# Designing a nanobody against HPr

The target is the bacterial phosphocarrier protein HPr.

Target sequence: MIRKKFVINAKYGVHLRPAVRIYEAIKDSRSKVEIKKDDNVVDARSTLGIITLNILPGDTIEIIVNGPDEQEVIERLTNLIEYQRLGEEDDN

Starting nanobody, numbered sequentially: QVQLQESGGGLVQAGGSLRLSCTYSGQTLSILRLGWFRQAPGKERETVATIYWLSKSTQYADAVKGRFTISRDNAKDTVYLEMNSLKPEDTAVYYCASRGFDRPRGPFDNWGQGTQVTVSS

The predicted pose of the binder on its target:
């Protein structure tokens, strides 16, 4: 099990397009992936669940991964969230 | 893409040490995981050690644990394999290989040309 906290730096937080990118980064993983904000925990494979967290710029989230490929999942999510800013350069 | 070049192979006596180098260039932010692999004559290629690019988390084959160390030096654009307490069964061609973020899962698909390590008894 791996837990990692992220401060969200994308200009508009985690709306539908970032939520889809999170799902796409993990969809082929065999690990359970959850996103926690405050007291709320959602399945990272649920784009509706992610959106209901109402994640805004500057928010801290925790990602919880448990499974055989948990290290790769964390690597991919670290790249997406911290280095690609949830893919915001590809937005219109 | 990322280009990989191995060096540092050679002939060494059993019990000796050797350090392999894998110099990388190109779009290094595309690297998810890099590793050392080896193939002895008549055998399948096998994983020796790997490193995840961002976290620097390492994994080792059981046969090399405690003897080999993978490490990364960003200032020199190089990943090392430090091999200690070498045995004749470590004799193989050693390859550096990488896998990028552009593939969701799969085998390592970006390979160097290999460097020969020969361990004499």
């Amino acid at each position: 099990m791996i837990r990692k906290k992220f401060v969200i730096n994308a200009k508009y937080g985690v709306h539908l397009r970032p939520a889809v990118r999170i799902y796409e980064a993990i969809k082929d993983s065999r690990s359970k992936v959850e996103i926690k904000k405050d007291d709320n925990v959602v399945d990272a494979r649920s784009t509706l669940g992610i959106i209901t967290l109402n994640i805004l710029p500057g928010d801290t989230i925790e990602i919880i991964v448990n499974g055989p490929d948990e290290q790769e999942v964390i690597e991919r999510l670290t790249n997406l969230i911290e280095y690609q800013r949830l893919g915001e350069e590809d937005d219109n | 893409q990322v280009q990989l070049q191995e060096s540092g192979g050679g002939l060494v006596q059993a019990g000796g040490s050797l350090r392999l180098s894998c110099t990388y260039s190109g779009q290094t932010l595309s690297i998810l995981r890099l590793g050392w692999f080896r193939q002895a004559p008549g055998k399948e290629r096998e994983t020796v050690a790997t490193i995840y690019w961002l976290s620097k988390s390492t994994q080792y084959a059981d046969a090399v644990k405690g003897r080999f160390t993978i490490s990364r030096d960003n200032a020199k654009d190089t990943v090392y394999l430090e091999m200690n307490s070498l045995k004749p069964e470590d004799t193989a061609v050693y390859y550096c290989a990488s896998r990028g973020f552009d593939r969701p899962r799969g085998p390592f698909d970006n390979w160097g040309q290999g460097t020969q390590v020969t361990v004499s008894s």

All structures and binding outcomes here come from prediction, not experiment.

## L54V+G100E+F101Y

What do these CDR2 and CDR3 swaps do to the starting design?

Result: Predicted affinity falls sharply, so the starting design remains the current lead. Binder L54 lay against target E75, T78, N79 and Y83, and binder F101 against E75, R76 and N79. The mutant cannot be placed reliably, leaving the cause unclear.

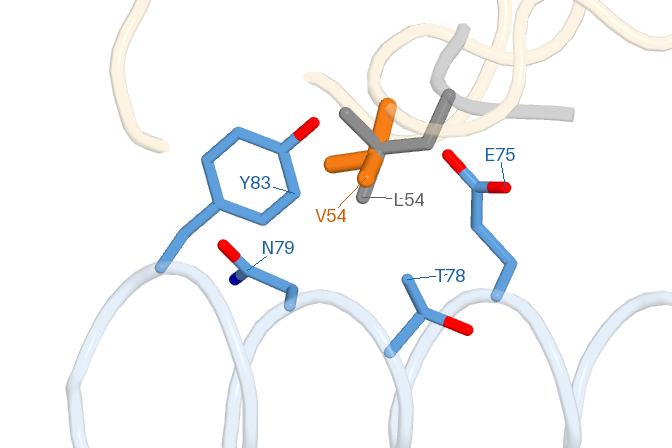
L54V beside target E75, T78, N79 and Y83, with the old side chain gray, the new one orange and target residues blue. Only one of the repeated predictions is pictured each time, with dashes for its possible hydrogen bonds; the discussion ignores those that don't recur across predictions.

## L32F+R99K

How do an aromatic ring in CDR1 and a lysine in CDR3 fare?

Result: The mutant is predicted to bind far worse, with no dependable pose. Binder L32 touched target E72 and R76, and binder R99 formed a salt bridge with E72. Lysine keeps the charge, so the rigid ring may be the poorer fit.

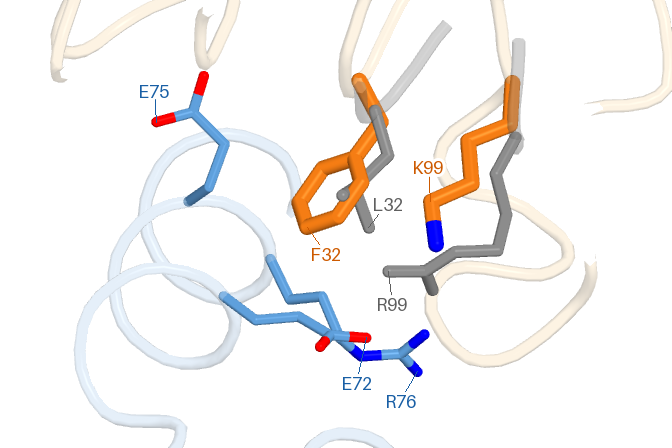
L32F+R99K with target E72, E75 and R76.

## W53F+G100S

Does it matter if nanobody position 53 shrinks and position 100 grows?

Result: Predicted binding is essentially unchanged, and neither swap is kept. Binder residue 53 still hydrogen-bonds to target E75 through its backbone, which needs no particular side chain. Serine, like glycine, only grazes target R76.

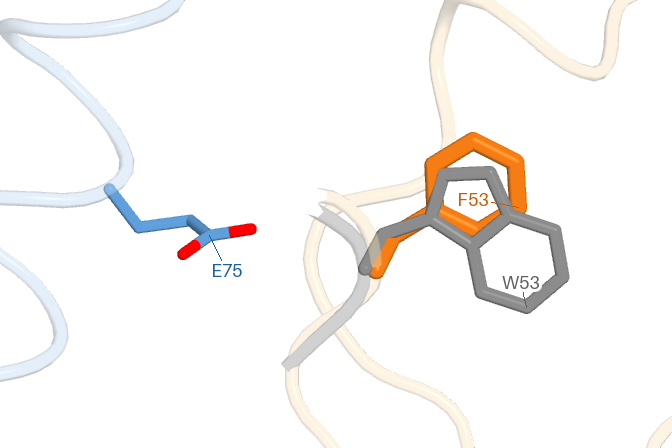
W53F with target E75.

## L32M+Y52W

What happens with methionine in CDR1 and tryptophan in CDR2?

Result: Predicted affinity rises, and this mutant becomes the current lead. Binder M32 keeps leucine's contacts with target E72 and R76 and adds E75, while W52 covers Q71, E72 and E75 as tyrosine did. A flexible chain and a broader ring may fit this helix more closely, though their contributions cannot be separated.

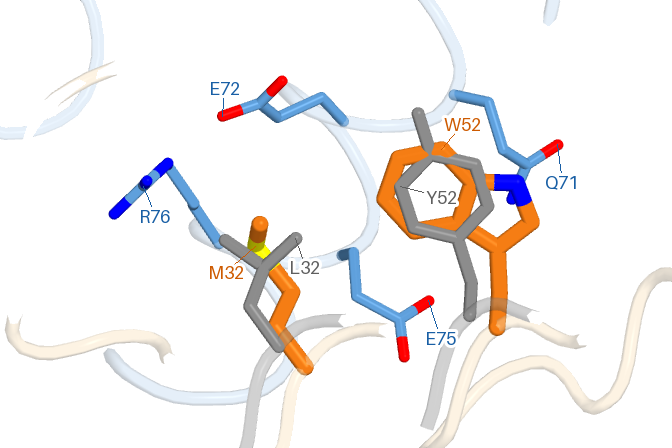
L32M+Y52W with target Q71, E72, E75 and R76.

## M32Y+W52R+W53S

What follows from changing those positions again, along with 53?

Result: The mutant is strongly disfavored by the calculation and has no reliable pose. It replaces both M32 and W52, which rested on the target helix around E72 and E75. Arginine could in principle pair with those acids, but no benefit shows in this combination.

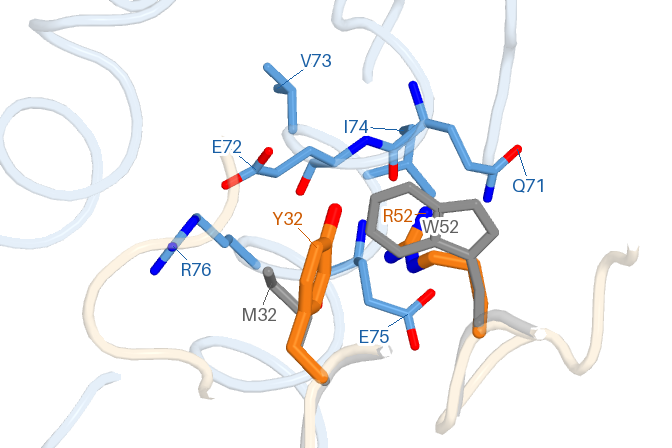
M32Y+W52R laid onto the earlier design's pose, with target Q71, E72, E75 and R76.

## S55D+F101L+R103L

How does an acid in CDR2 combine with two leucines in CDR3?

Result: Predicted affinity decreases steeply, and the placement is uncertain. Binder S55 hydrogen-bonded to target Q71 and E75, so aspartate might be repelled by E75. Leucine could preserve the backbone bonds from binder 101 and 103 to target R76, but lacks F101's flat ring.

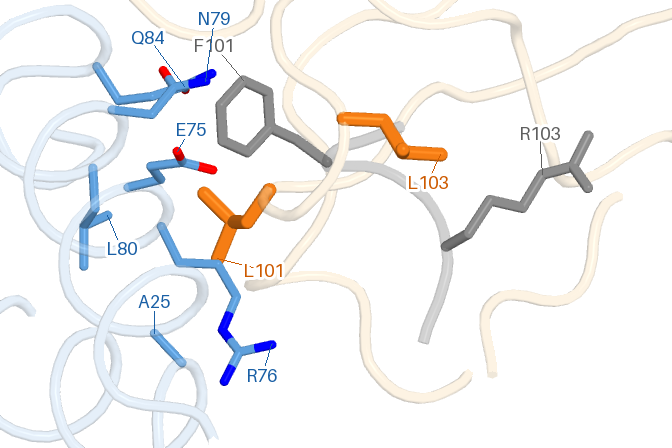
F101L+R103L with target E75, R76 and N79.

## L54E+S57R+G100P

What do two charges in CDR2 and a proline in CDR3 bring?

Result: Predicted binding is greatly reduced, without a trustworthy pose. Binder E54 would put negative charge where leucine touched target E75, and proline could constrain CDR3. Binder S57 and G100 only brushed the target, so lost contacts say little about their part.

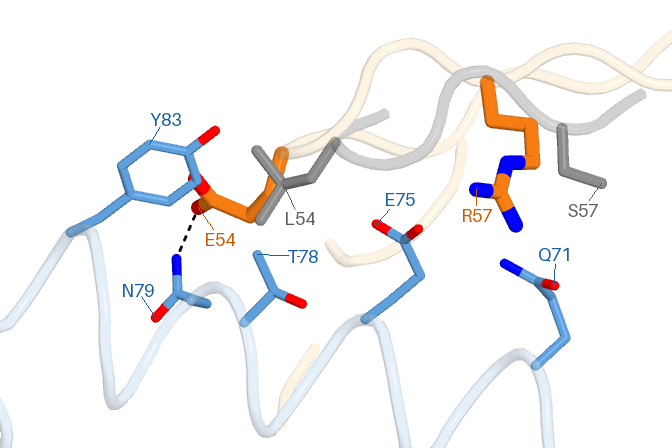
L54E+S57R with target Q71, E75, T78, N79 and Y83.

## S55F+R103K+R105Y

How does the current lead respond to two new rings and a lysine?

Result: Predicted affinity drops a long way. Binder F55 reaches target I74 but loses serine's side-chain hydrogen bonds to Q71 and E75, while K103 keeps the backbone bond to R76. Binder Y105 spreads over target D28, S29, E72, V73 and R76, yet the salt bridges from binder 105 to D69 and binder R99 to E72 disappear. The new packing apparently does not make up for the polar losses.

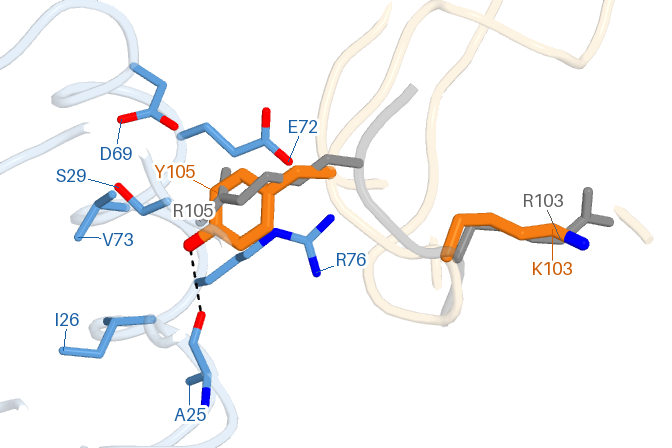
R103K+R105Y with target A25, S29, D69, E72, V73 and R76.

## S57A+P104Y+R105G

What if a CDR3 tyrosine sits beside a glycine, with alanine in CDR2?

Result: The calculation favors this mutant, which becomes the current lead. Binder P104 hardly met the target, whereas Y104 lies against D28, S29, D69, E72 and R76 and hydrogen-bonds to S29 and D69. Binder G105 gives up the D69 salt bridge but bonds to target E72 through its backbone, and may make room for the ring. Binder A57 touches target Q71.

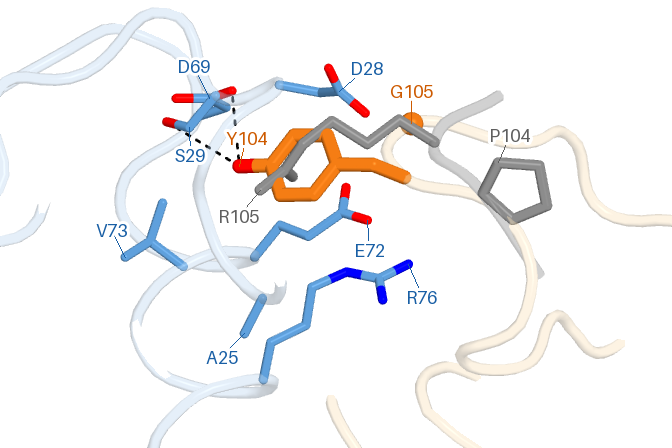
P104Y+R105G with target D28, S29, D69, E72 and R76.

## M32N+Y104N

Can asparagine serve at nanobody positions 32 and 104?

Result: The mutant is predicted to bind much worse. Both short amides only skim the surfaces that M32 and Y104 covered. The hydrogen bonds to target S29 and D69 vanish, as does binder G105's bond to E72. Polarity without reach seems insufficient, even on this charged surface.

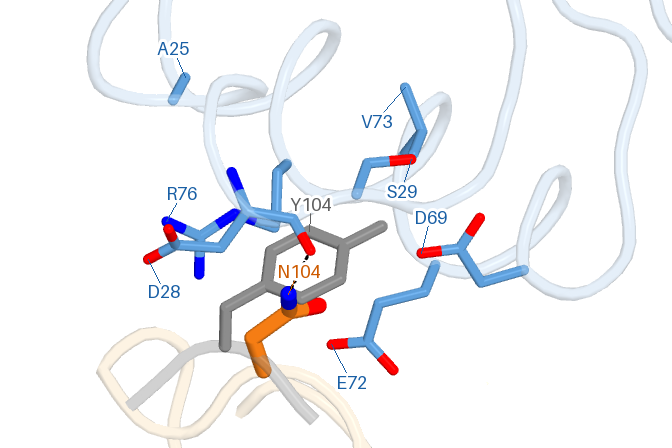
Y104N with target D28, S29, D69, E72 and R76.

## L54N+S55H

How do an amide and an imidazole fare in CDR2?

Result: Predicted affinity decreases greatly. Both new residues hydrogen-bond to target E75, but binder N54 loses contact with N79, and H55 loses serine's bond to Q71 despite reaching I74. Histidine may be too bulky here, although the contacts do not fully explain so large a drop.

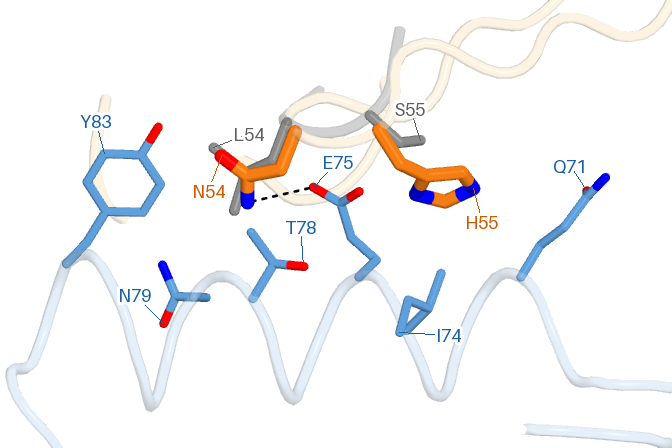
L54N+S55H with target Q71, I74, E75, T78, N79 and Y83.

## A57G+R103Y+G105S

What comes of trimming position 57 while changing two CDR3 residues?

Result: Predicted binding is reduced. Binder G57 loses alanine's contact with target Q71, Y103 retains the backbone bond to R76, and S105 adds a hydrogen bond to E72. These modest changes point to no clear cause.

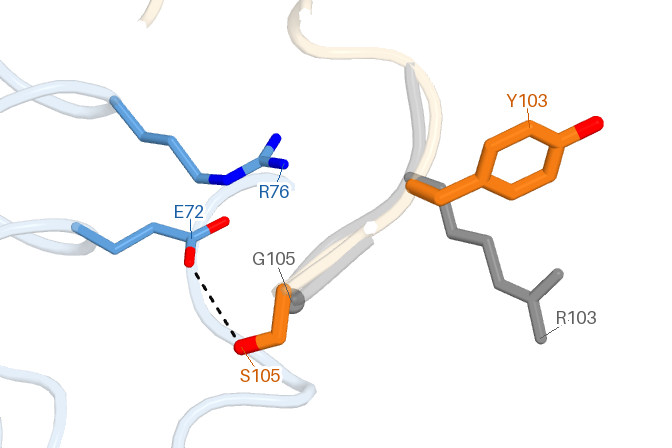
R103Y+G105S with target E72 and R76.

## R99H+R103H

Can histidines replace these CDR3 arginines?

Result: Predicted affinity falls. Shorter and mostly neutral, binder H99 loses the salt bridge to target E72, while H103 preserves the backbone bond to R76. The lost bridge is the visible difference, but either swap could be responsible.

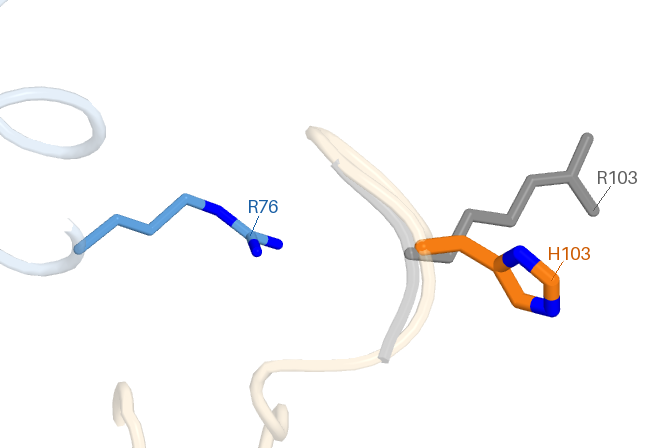
R103H with target R76.

## W53S+L54R+S55T

What happens when three consecutive CDR2 residues change?

Result: Predicted binding is improved, making this mutant the current lead. Binder R54 keeps leucine's contacts and adds a hydrogen bond to target N79, and its charge plausibly suits nearby E75. Binder T55 retains serine's hydrogen bonds while gaining contact with target I74 and T78, probably through its extra methyl. Binder S53 maintains the backbone bond to E75.

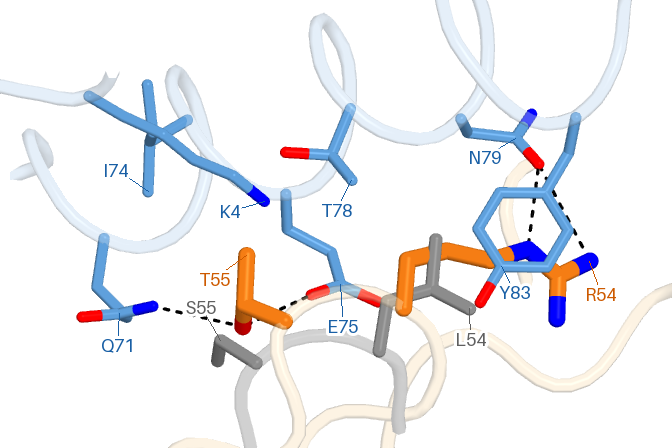
L54R+S55T with target Q71, I74, E75, T78, N79 and Y83.

## A57V+R99M+G100D

What is the effect of a more negative CDR3, plus valine in CDR2?

Result: Predicted affinity stays about level, and the swaps are not kept. Binder M99 loses the salt bridge to target E72, but also ends arginine's close approach to the like-charged R76. Binder V57 touches target Q71, D100 only grazes R76, and F101 regains contact with E75 and R76. Gains and losses may cancel, so the bridge does not appear essential.

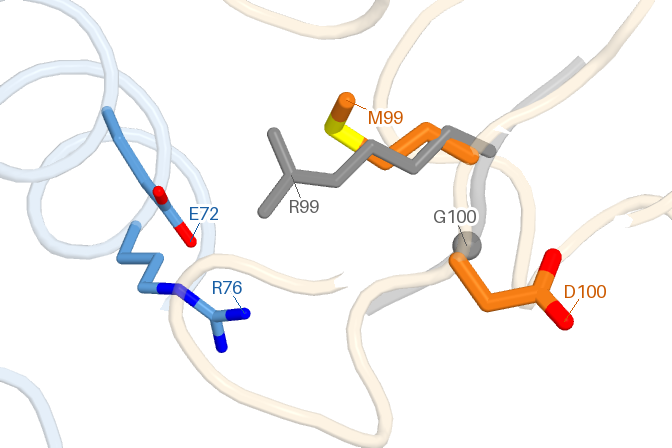
R99M+G100D with target E72 and R76.

## M32Y+T55H

How do rings fare at nanobody positions 32 and 55?

Result: The calculation strongly disfavors the mutant and finds no convincing pose. Binder M32 fitted against target E72, E75 and R76, and T55 bonded to Q71 and E75. Every mutant with a ring at either position has fared badly, suggesting limited room, though none tests a ring alone.

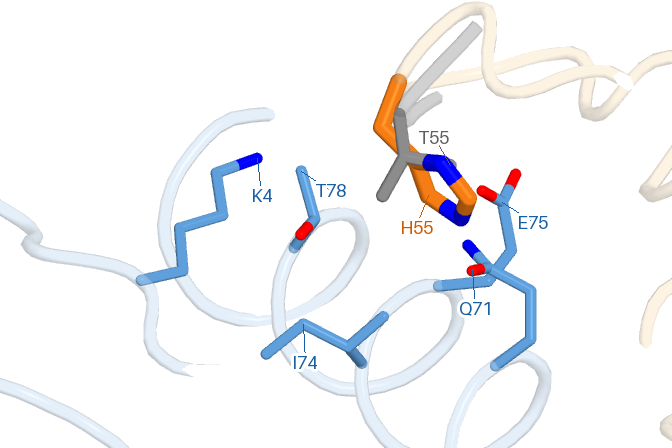
T55H laid onto the earlier design's pose, with target Q71, I74, E75 and T78.

## R54E+F101Y

What does reversing a CDR2 charge do, alongside a hydroxyl added in CDR3?

Result: The mutant is predicted to bind worse. Binder E54 still hydrogen-bonds to target N79, but loses Y83 and brings negative charge beside E75, a likely penalty. Binder Y101 keeps its backbone bond to target R76 and touches R76 and N79.

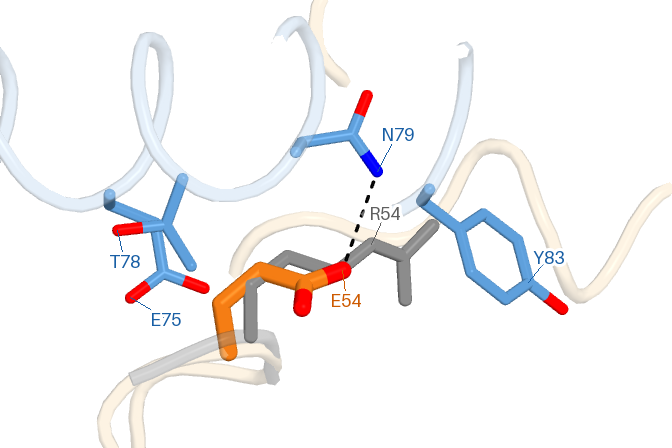
R54E with target E75, T78, N79 and Y83.

## What does HPr want from a binder?

The best design carries L32M+Y52W+W53S+L54R+S55T+S57A+P104Y+R105G. It has a confidently modelled interface and is predicted to bind far better than the start.

Final sequence: QVQLQESGGGLVQAGGSLRLSCTYSGQTLSIMRLGWFRQAPGKERETVATIWSRTKATQYADAVKGRFTISRDNAKDTVYLEMNSLKPEDTAVYYCASRGFDRYGGPFDNWGQGTQVTVSS

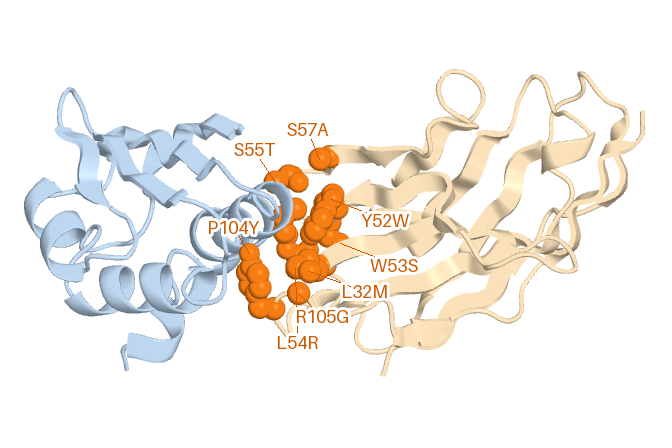
The final complex, with the target pale blue, the binder pale orange and side chains that differ from the start as orange spheres.

The predictions favor covering the target helix from Q71 to Y83 and the loop residues D28, S29 and D69, though every preference is inferred from combined swaps.

On the binder, they favor flexible methionine at 32 and a broad aromatic at 52. Backbone bonds from 53 to 55 hold target E75, with a long, positive side chain favored at 54 and a small hydroxyl-bearing one at 55. In CDR3, tyrosine at 104 beside glycine at 105 reaches the target loops, while the backbones of F101 and R103 hold target R76. Binder 53 tolerates varied side chains, and R99's salt bridge to target E72 may be replaceable.

The predictions disfavor mutants with rings at binder 32 or 55, acids at 54 or 55 near target E75, or short amides replacing the larger side chains at 32, 54 and 104.